Engineer: How does an antibody grip a site made largely of loops, where exposed backbone and polar side chains need hydrogen bonds and hydrophobic residues beside them need cover? The target is an unannotated protein from a freshwater metagenome, possibly one domain of it.

Target sequence: MISQTPAGLVSAPKGSAITLVVSKGSKFVFIPNVYSIETTKATAALKDLGLKVKIRSIGKKSVKYVTNVSPKVGAKVLRGTVVTITVG

Starting antibody Fv: VH: EVQLVESGGGLVQPKGSLKLSCAASGFTIRKYEMNWVRQAPGKGLEWVARILPDFFGGATYYADSVKDRFTISRDDSQSMLYLQMNNLKTEDTAMYYCVRGPGNLFKPGTGYELEYWGQGTLVTVSA VL: DIQMTQSTSSLSASLGDRVTISCRASQDVNNQLNWYQQKPDGTVKVLIYYASNLQSGVPSRFSGSGSGTDYSLTISNLEQEDIATYFCQQTLIPPWTFGGGTKLEIK

Predicted complex (target, then binder):
């Protein structure tokens, strides 16, 4: 079982230390199928899931679509995992 | 049982407008990519428009040949897909198919497929 | 746009034959290629997705092969119900272009 810091509570009296209590969510997310999705929409969807995005761009077109994703679609990964999308 | 039933086709003059409907049943429409695909008489298939599942904010995309003239939309509560067609041209004459695309976002992805097709509705644009 | 070419527009064959329909893409589509069957009454269904995967409910006499720019649909032991037009489609990037179709007839 993975231990987690509880969800956030913010209080700011002068001179006091505050422990941010973060509301629990799953530490894991599944990689969604972003194949054929335009770069900005795919990036936004991945970030909304708590993932980080690295873009590998191929070709010269101004509008590009996902042609590959790593880790693969359906993989169970931790929040904050870097997902590499190839766009062409 | 998945069913897609198109309606609203007919005869229309150039520069006219027409709204196609597709009644969808047997699945939750907002969970799937929905498409319009057309076939001009005696010709091949041409993709026209897509509307993405809610997961991607319902984003819409169009073939260049219909961009700025056609609008794809859906009514999730009524399970309806629509194609508003404005400024129609004779080259828009075709059988129009309502087509369900991908819906299982987390199944290992190998690509994109148009799994279920309606029977089509005929649009004829003639002076 | 990626062009999809089916060089044979019409094909005649006998019942029981093995038939191969070809499709060529103008660029590498990385197996992002589907095959569709359109019956004479206009009904369309997917046969093969991702170049070689058989869609559920499709008879095993249908198979897909190829890679890169060159793909094929094979029908073994041709049956009367296989009279149809067959389309390939690339699914790598929009617009998802179709081949021009290959009409299969029984002689």
């Amino acid at each position: 079982m993975i231990s987690q810091t509880p969800a956030g509570l913010v209080s700011a009296p002068k001179g006091s230390a505050i422990t941010l209590v973060v509301s629990k969510g799953s530490k894991f997310v599944f990689i969604p199928n972003v194949y054929s999705i335009e770069t900005t929409k795919a990036t936004a969807a991945l970030k909304d899931l708590g993932l980080k995005v690295k873009i590998r761009s191929i070709g010269k077109k101004s509008v590009k679509y996902v042609t590959n994703v790593s880790p693969k679609v359906g993989a169970k990964v931790l929040r904050g995992t870097v997902v590499t999308i190839t766009v062409g | 049982e998945v069913q897609l039933v198109e309606s609203g086709g007919g005869l229309v003059q150039p520069k006219g407008s027409l709204k196609l409907s597709c009644a969808a049943s047997g699945f939750t429409i907002r969970k799937y990519e929905m498409n319009w695909v057309r076939q001009a008489p005696g010709k091949g298939l041409e993709w026209v428009a897509r509307i993405l599942p809610d997961f991607f904010g319902g984003a819409t995309y169009y073939a260049d040949s219909v961009k700025d003239r056609f609008t794809i939309s859906r009514d999730d509560s009524q399970s309806m897909l629509y194609l508003q067609m404005n400024n129609l041209k004779t080259e828009d004459t075709a059988m129009y198919y309502c087509v369900r695309g991908p819906g299982n976002l987390f199944k290992p992805g190998t690509g994109y497929e148009l799994e279920y097709w309606g029977q089509g509705t005929l649009v004829t644009v003639s002076a | 746009d990626i062009q999809m070419t089916q060089s044979t527009s019409s094909l005649s064959a006998s019942l029981g034959d093995r038939v191969t329909i070809s499709c060529r893409a103008s660029q590498d589509v990385n197996n992002q290629l589907n095959w569709y069957q359109q019956k004479p009454d206009g009904t369309v269904k997917v046969l093969i997705y991702y170049a070689s995967n058989l869609q559920s409910g499709v008879p095993s006499r249908f198979s897909g092969s190829g890679s890169g720019t060159d793909y094929s649909l094979t029908i073994s032991n041709l049956e009367q119900e296989d009279i149809a037009t067959y389309f390939c489609q690339q699914t790598l990037i929009p617009p998802w272009t179709f081949g021009g179709g290959t009409k299969l007839e029984i002689k």

Analyst: The structures and binding changes here are computational predictions, not observations. Numbering is sequential along each chain; antibody residues carry VH or VL, and untagged residues are the target's. Initially, VH Phe55 and VH Phe56 cover a hydrophobic patch around Ala45, the third VH loop meets Phe30 through Asn33, and the third VL loop lies against Ser36, Tyr65 and Thr67.

Engineer: Taking that as the parent, what does VH F55I/Y112R with VL W96F do?

Analyst: It is predicted to strengthen binding. VH Tyr112 only grazes Ser36, whereas arginine hydrogen-bonds to the backbone and side chain of Asn33 and lies against Tyr35. A long donor plausibly suits this loop's exposed oxygens, though the mutations share the credit. VL Phe96 keeps the Ser36 contact, while VH Ile55 mostly withdraws from the hydrophobic patch. This design becomes the parent.

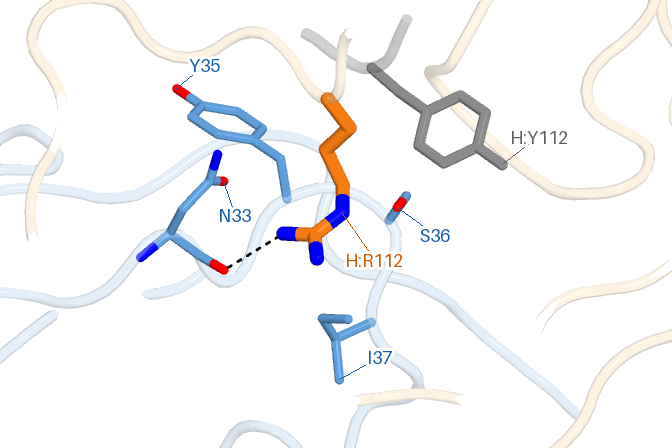
VH Y112R is shown with the old side chain gray, the new one orange, and target Asn33, Tyr35, Ser36 and Ile37 blue. Only one of the repeated predictions is pictured each time, with dashes for its possible hydrogen bonds; only those that persist from model to model count as bonds in the text.

Engineer: And VH L52A with VL N31K/Q32H?

Analyst: Predicted affinity increases, and all three carry forward. VL His32 rests against Tyr35 as glutamine does, VH Ala52 loosens the Ile37 contact, and VL Lys31 has no lasting partner. These contacts hardly explain the gain, though a new backbone bond between VH Asn104 and Asn33 may contribute.

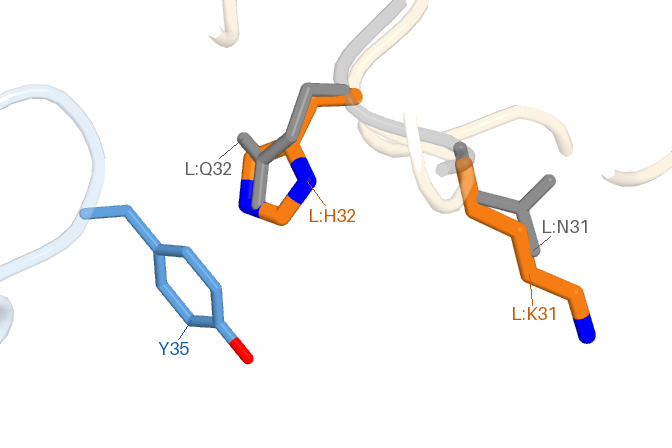
VL Q32H and N31K are shown with target Tyr35.

Engineer: What about VH G103F/F106L with VL N30R/I93V?

Analyst: It scores far below the parent. VL Arg30 adds a hydrogen bond to Asn68, and VL Val93 trades Thr67 for Tyr65. However, VH Leu106 loses most of the ring's packing against Asn33 and Val73, and VH Phe103 finds no partner. The extra bond apparently cannot offset the other changes.

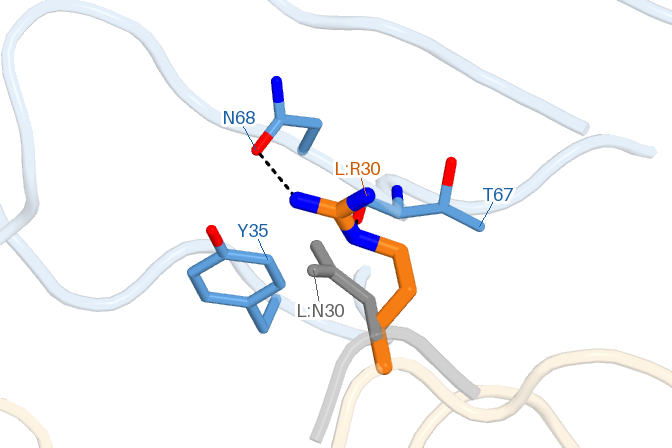
VL N30R is shown with target Tyr35, Thr67 and Asn68.

Engineer: How does VH P102T/F106L with VL T91I/L92A fare?

Analyst: It is predicted to destabilize the complex greatly. VH Thr102 gains a bond to Asn33, but both mutated VL positions lose their backbone bonds to Ser36, and the short VL Ala92 leaves Thr67. VH Leu106 again makes only glancing contacts, so losses on both chains may matter.

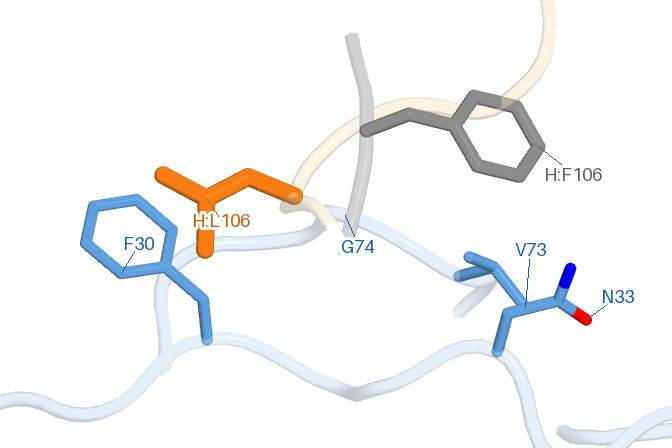
VH F106L is shown with target Phe30, Asn33, Val73 and Gly74.

Engineer: And VH E33D/I55F with VL N30K/H32N?

Analyst: Predicted affinity decreases sharply. VH Phe55 again covers Pro32, Ala45 and Leu49, but the antibody shifts. VL Asn32 leaves Tyr35, VL Lys30 loses the bond to the Thr67 backbone, and VH Asp33 has no partner. More hydrophobic coverage does not rescue this combination.

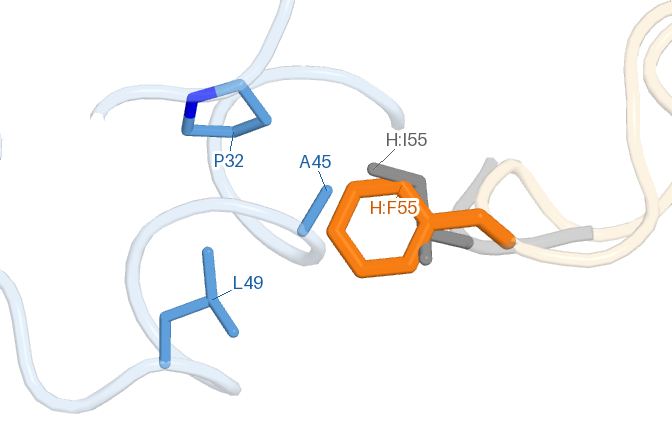
VH I55F is shown with target Pro32, Ala45 and Leu49.

Engineer: What happens with VH L105I and VL L92I/F96Y?

Analyst: They are predicted to weaken binding substantially. VL Tyr96 adds a hydrogen bond to Ser36, but VL Ile92 loses its backbone bond there, and VH Ile105 gives up Phe30. Isoleucine branches closer to the backbone than leucine does, which may alter how these loops sit.

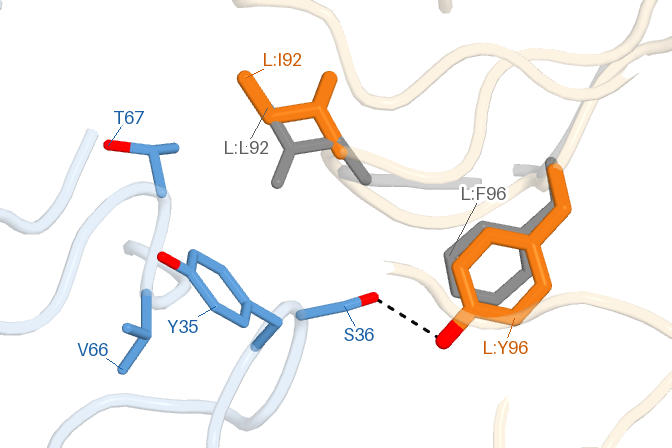
VL L92I/F96Y is shown with target Tyr35, Ser36, Val66 and Thr67.

Engineer: What about VH F56A with VL I93V/P94Q?

Analyst: That design scores far below the parent. No reliable bound arrangement emerges, so its contacts are unknown. In the parent, VH Phe56 spans Asn33, Val34, Ile37 and Ala45, and VL Pro94 sits against Tyr65. Removing those rings plausibly costs support on both chains.

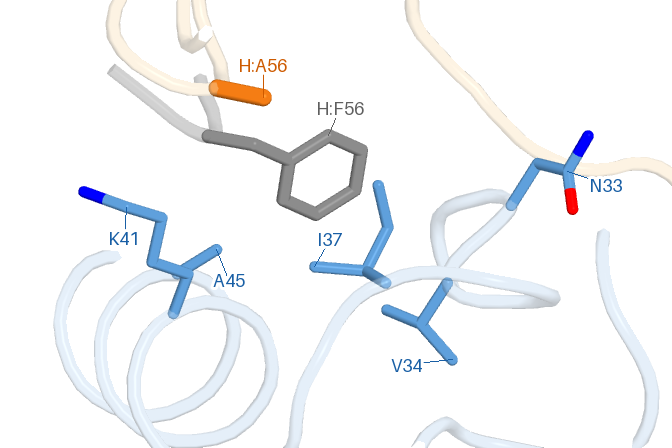
VH F56A is laid onto the parent's pose, with target Asn33, Val34, Ile37, Lys41 and Ala45.

Engineer: And VH G57Q/T110P/E113P with VL L92F?

Analyst: This set is predicted to stabilize the complex and becomes the parent. VH Gln57 reaches Lys41, and VH Pro110 lies against Tyr35, both from previously unengaged positions. The antibody shifts, and the backbones of VH Gly109, VH Pro110 and VH Gly111 bond to Asn33, replacing the bond from VH Asn104. VL Phe92 keeps Thr67 but loses the Ser36 bond. VH Pro113 has no target partner; the prolines may help shape the loop, though no mutation is isolated.

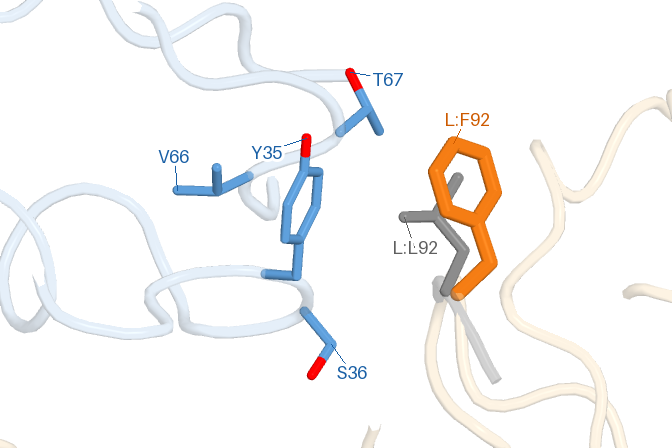
VL L92F is shown with target Tyr35, Ser36, Val66 and Thr67.

Engineer: From there, what does VH K107V with VL F92K/F96H do?

Analyst: Predicted affinity decreases markedly. VL Lys92 only skims Thr67, and VL His96 exchanges packing on Ser36 for a hydrogen bond. VH Gly109 and VH Pro110 also release Asn33. VH position 107 is unengaged either way, which suggests that the more polar VL side chains fit poorly.

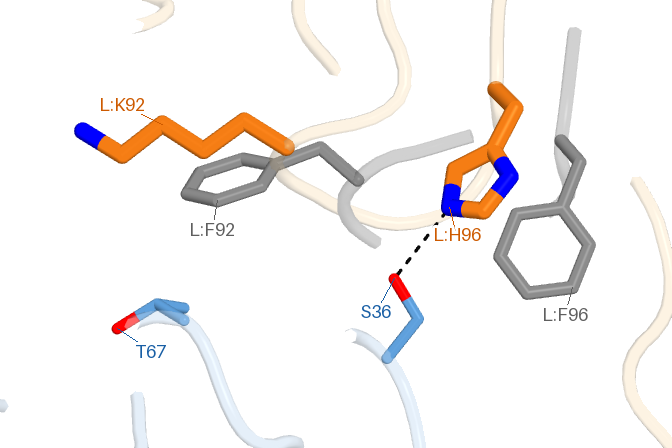
VL F92K/F96H is shown with target Ser36 and Thr67.

Engineer: How about VH A59G/G109R with VL P94E?

Analyst: It scores far below the parent, with no dependable placement on the target. The replaced residues meet Lys41, Asn33 and Tyr65, respectively. Exchanging glycine and proline for charged residues could disturb the loops' shapes, but the cause is unresolved.

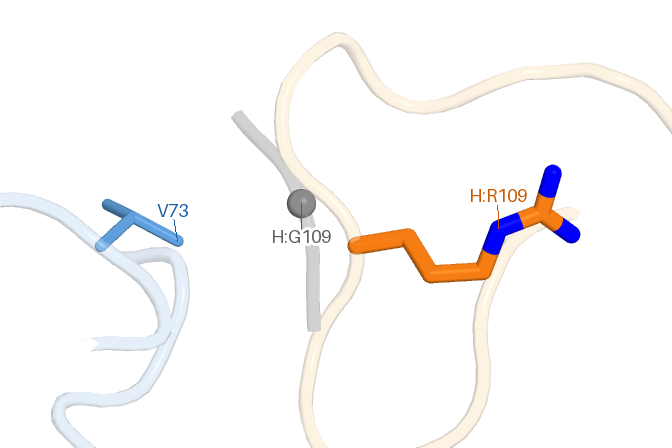
VH G109R is shown with target Val73.

Engineer: And VH I55L/P108I with VL P94G?

Analyst: These are predicted to destabilize the complex severely. VH Ile108 gains packing on Asn33 and Tyr35, while VH Leu55 is unengaged and VL Gly94 leaves Tyr65 for a backbone bond with Gly88. The antibody moves, separating VH Gln57 from Lys41 and breaking the VH Arg50 bond to Ser36. The new contacts seem a poor exchange.

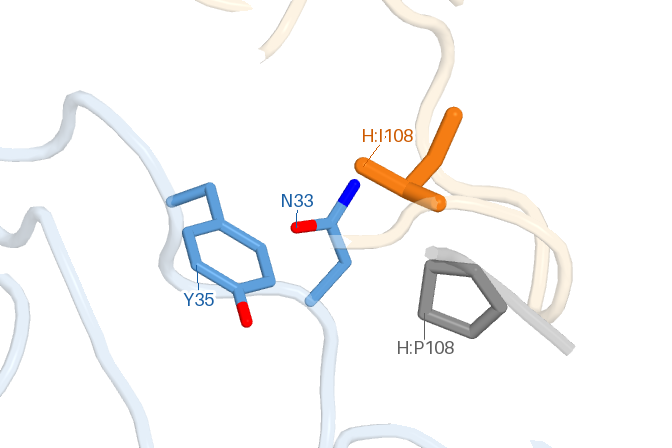
VH P108I is shown with target Asn33 and Tyr35, the parent laid onto the new pose.

Engineer: What follows from VH F56V/K107L with VL P94M?

Analyst: Predicted affinity decreases steeply. VH Val56 retains Ile37 but loses Val34 and Ala45, and the binding orientation changes. VL Met94 still meets Tyr65, and VH Leu107 remains unengaged. Valine may be too small to bridge the target's loop and helix, consistent with the earlier alanine design, although both also replace VL Pro94.

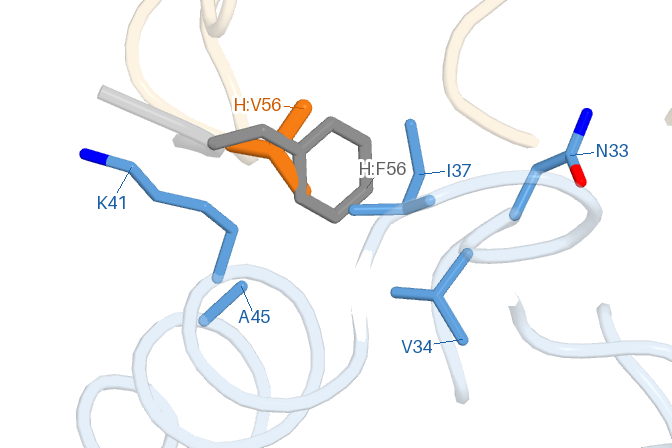
VH F56V is shown with target Asn33, Val34, Ile37, Lys41 and Ala45.

Engineer: What about VH A52L/Q57A/A59S?

Analyst: It scores below the parent. VH Leu52 regains Ile37 and VH Ser59 keeps Lys41, but VH Ala57 hardly reaches that lysine. VH Arg112 also loses its bond to the Tyr35 backbone. Glutamine's length may help it lie along the lysine side chain.

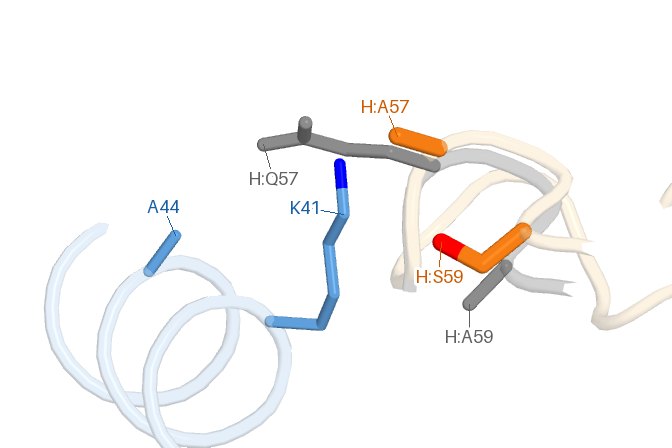
VH Q57A/A59S is shown with target Lys41 and Ala44.

Engineer: And VH I55R/R112M with VL F96S?

Analyst: This combination is predicted to weaken binding greatly. VH Met112 lies against Tyr35 but cannot donate arginine's hydrogen bonds to Ser36 and the Asn33 and Tyr35 backbones. VL Ser96 loses Ser36 too. VH Arg55 reaches Ala45 and Leu49, apparently without compensating.

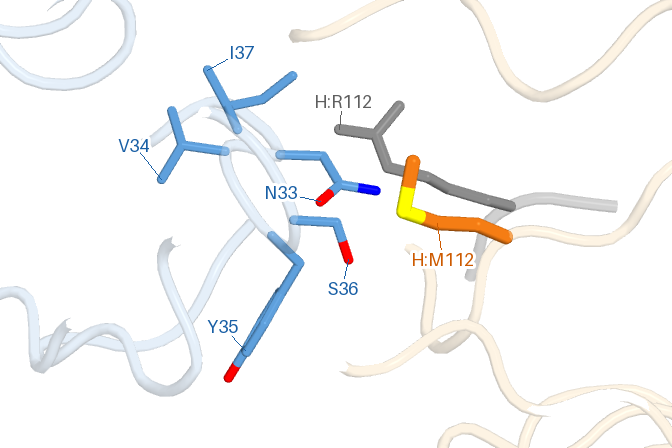
VH R112M is shown with target Asn33, Val34, Tyr35, Ser36 and Ile37.

Engineer: How does VH E33D/P53S/P110T compare?

Analyst: It scores far below the parent. VH Thr110 loses proline's contacts with Asn33 and Tyr35, and VH Gly109 releases Asn33 as the antibody shifts. That fits a shaping role for VH Pro110. The other mutated positions have no lasting target contact, though they could act indirectly.

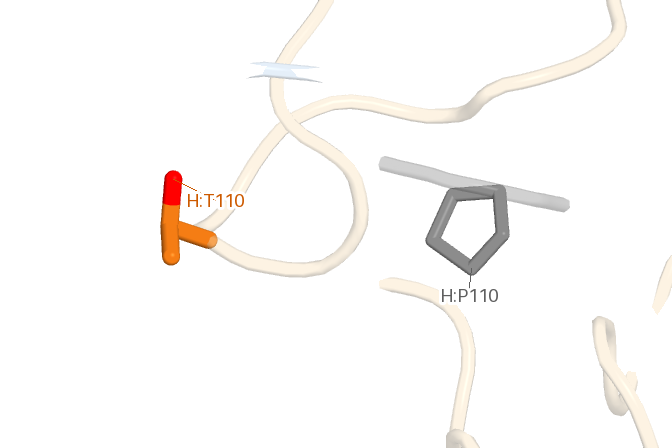
VH P110T is shown with the parent laid onto the new pose and no target residue close enough to draw.

Engineer: What does VH I55A/Q57L/G111Y do?

Analyst: It is predicted to destabilize the complex considerably. VH Leu57 only brushes Lys41, as VH Ala55 does Ala45. VH Tyr111 keeps its backbone bond to Asn33, but VH Gly109 and VH Pro110 lose theirs, perhaps because the turn needs glycine's flexibility.

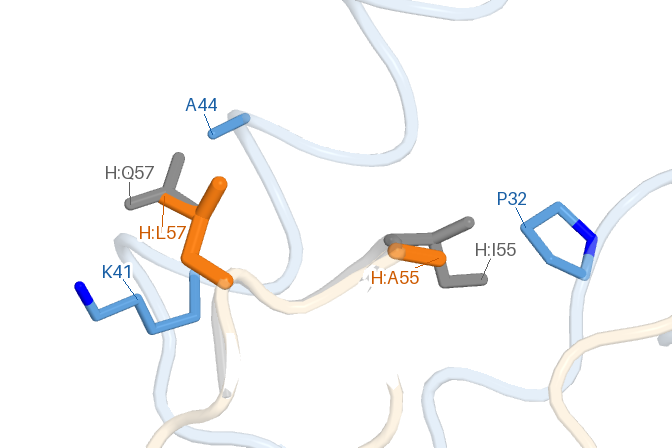
VH Q57L and I55A are shown with target Pro32, Lys41 and Ala44.

Engineer: And VH I55V with VL H32M/F96W?

Analyst: Predicted affinity decreases greatly. VL Met32 still meets Tyr35, VL Trp96 still meets Ser36, and VH Val55 remains marginal. VH Arg50 loses Ser36 and VL Ile93 loses Thr67, but other hydrogen bonds form, so the contacts do not explain so large a drop.

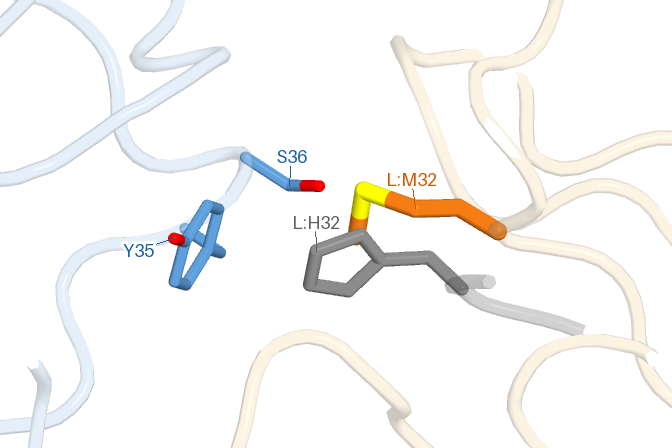
VL H32M is shown with target Tyr35 and Ser36.

Engineer: Which design is best overall?

Analyst: The one carrying VH L52A/F55I/G57Q/T110P/Y112R/E113P and VL N31K/Q32H/L92F/W96F. It scores far above the start, with a confidently predicted interface.

Its sequence: VH: EVQLVESGGGLVQPKGSLKLSCAASGFTIRKYEMNWVRQAPGKGLEWVARIAPDIFQGATYYADSVKDRFTISRDDSQSMLYLQMNNLKTEDTAMYYCVRGPGNLFKPGPGRPLEYWGQGTLVTVSA VL: DIQMTQSTSSLSASLGDRVTISCRASQDVNKHLNWYQQKPDGTVKVLIYYASNLQSGVPSRFSGSGSGTDYSLTISNLEQEDIATYFCQQTFIPPFTFGGGTKLEIK

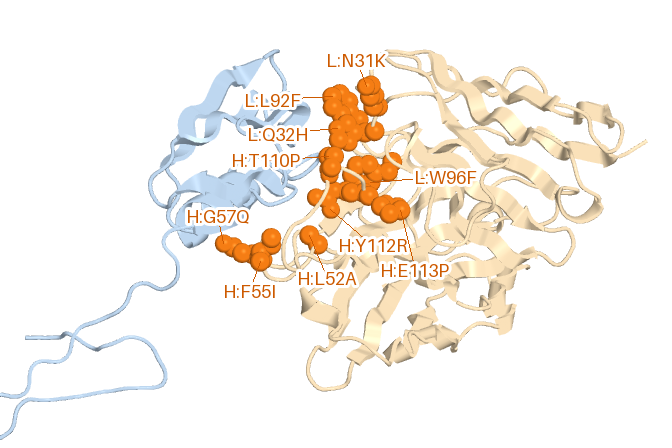
The final complex shows the target in pale blue, the antibody in pale orange, and side chains changed from the start as orange spheres.

Engineer: So what does this target want from a binder?

Analyst: Because mutations come in groups, individual preferences are inferences. The predictions favor hydrogen bonds along the Asn33 to Ser36 loop, from VH Arg112, VH Arg50 and the glycine-proline-glycine backbone at VH 109 to 111. Around these, they favor rings: VH Phe56 across Val34, Ile37 and Ala45, VL His32 on Tyr35, VL Phe96 on Ser36, and VL Pro94 with VH Tyr61 on Tyr65. Hydrophobic VL Phe92 and VL Ile93 cover Thr67, while the long VH Gln57 and small VH Ala59 meet Lys41.

They disfavor designs that shrink VH Phe56, replace VL Pro94, make VL positions 92 and 96 polar, or alter the turn beside Asn33. An added contact is not expected to help much when it displaces that network.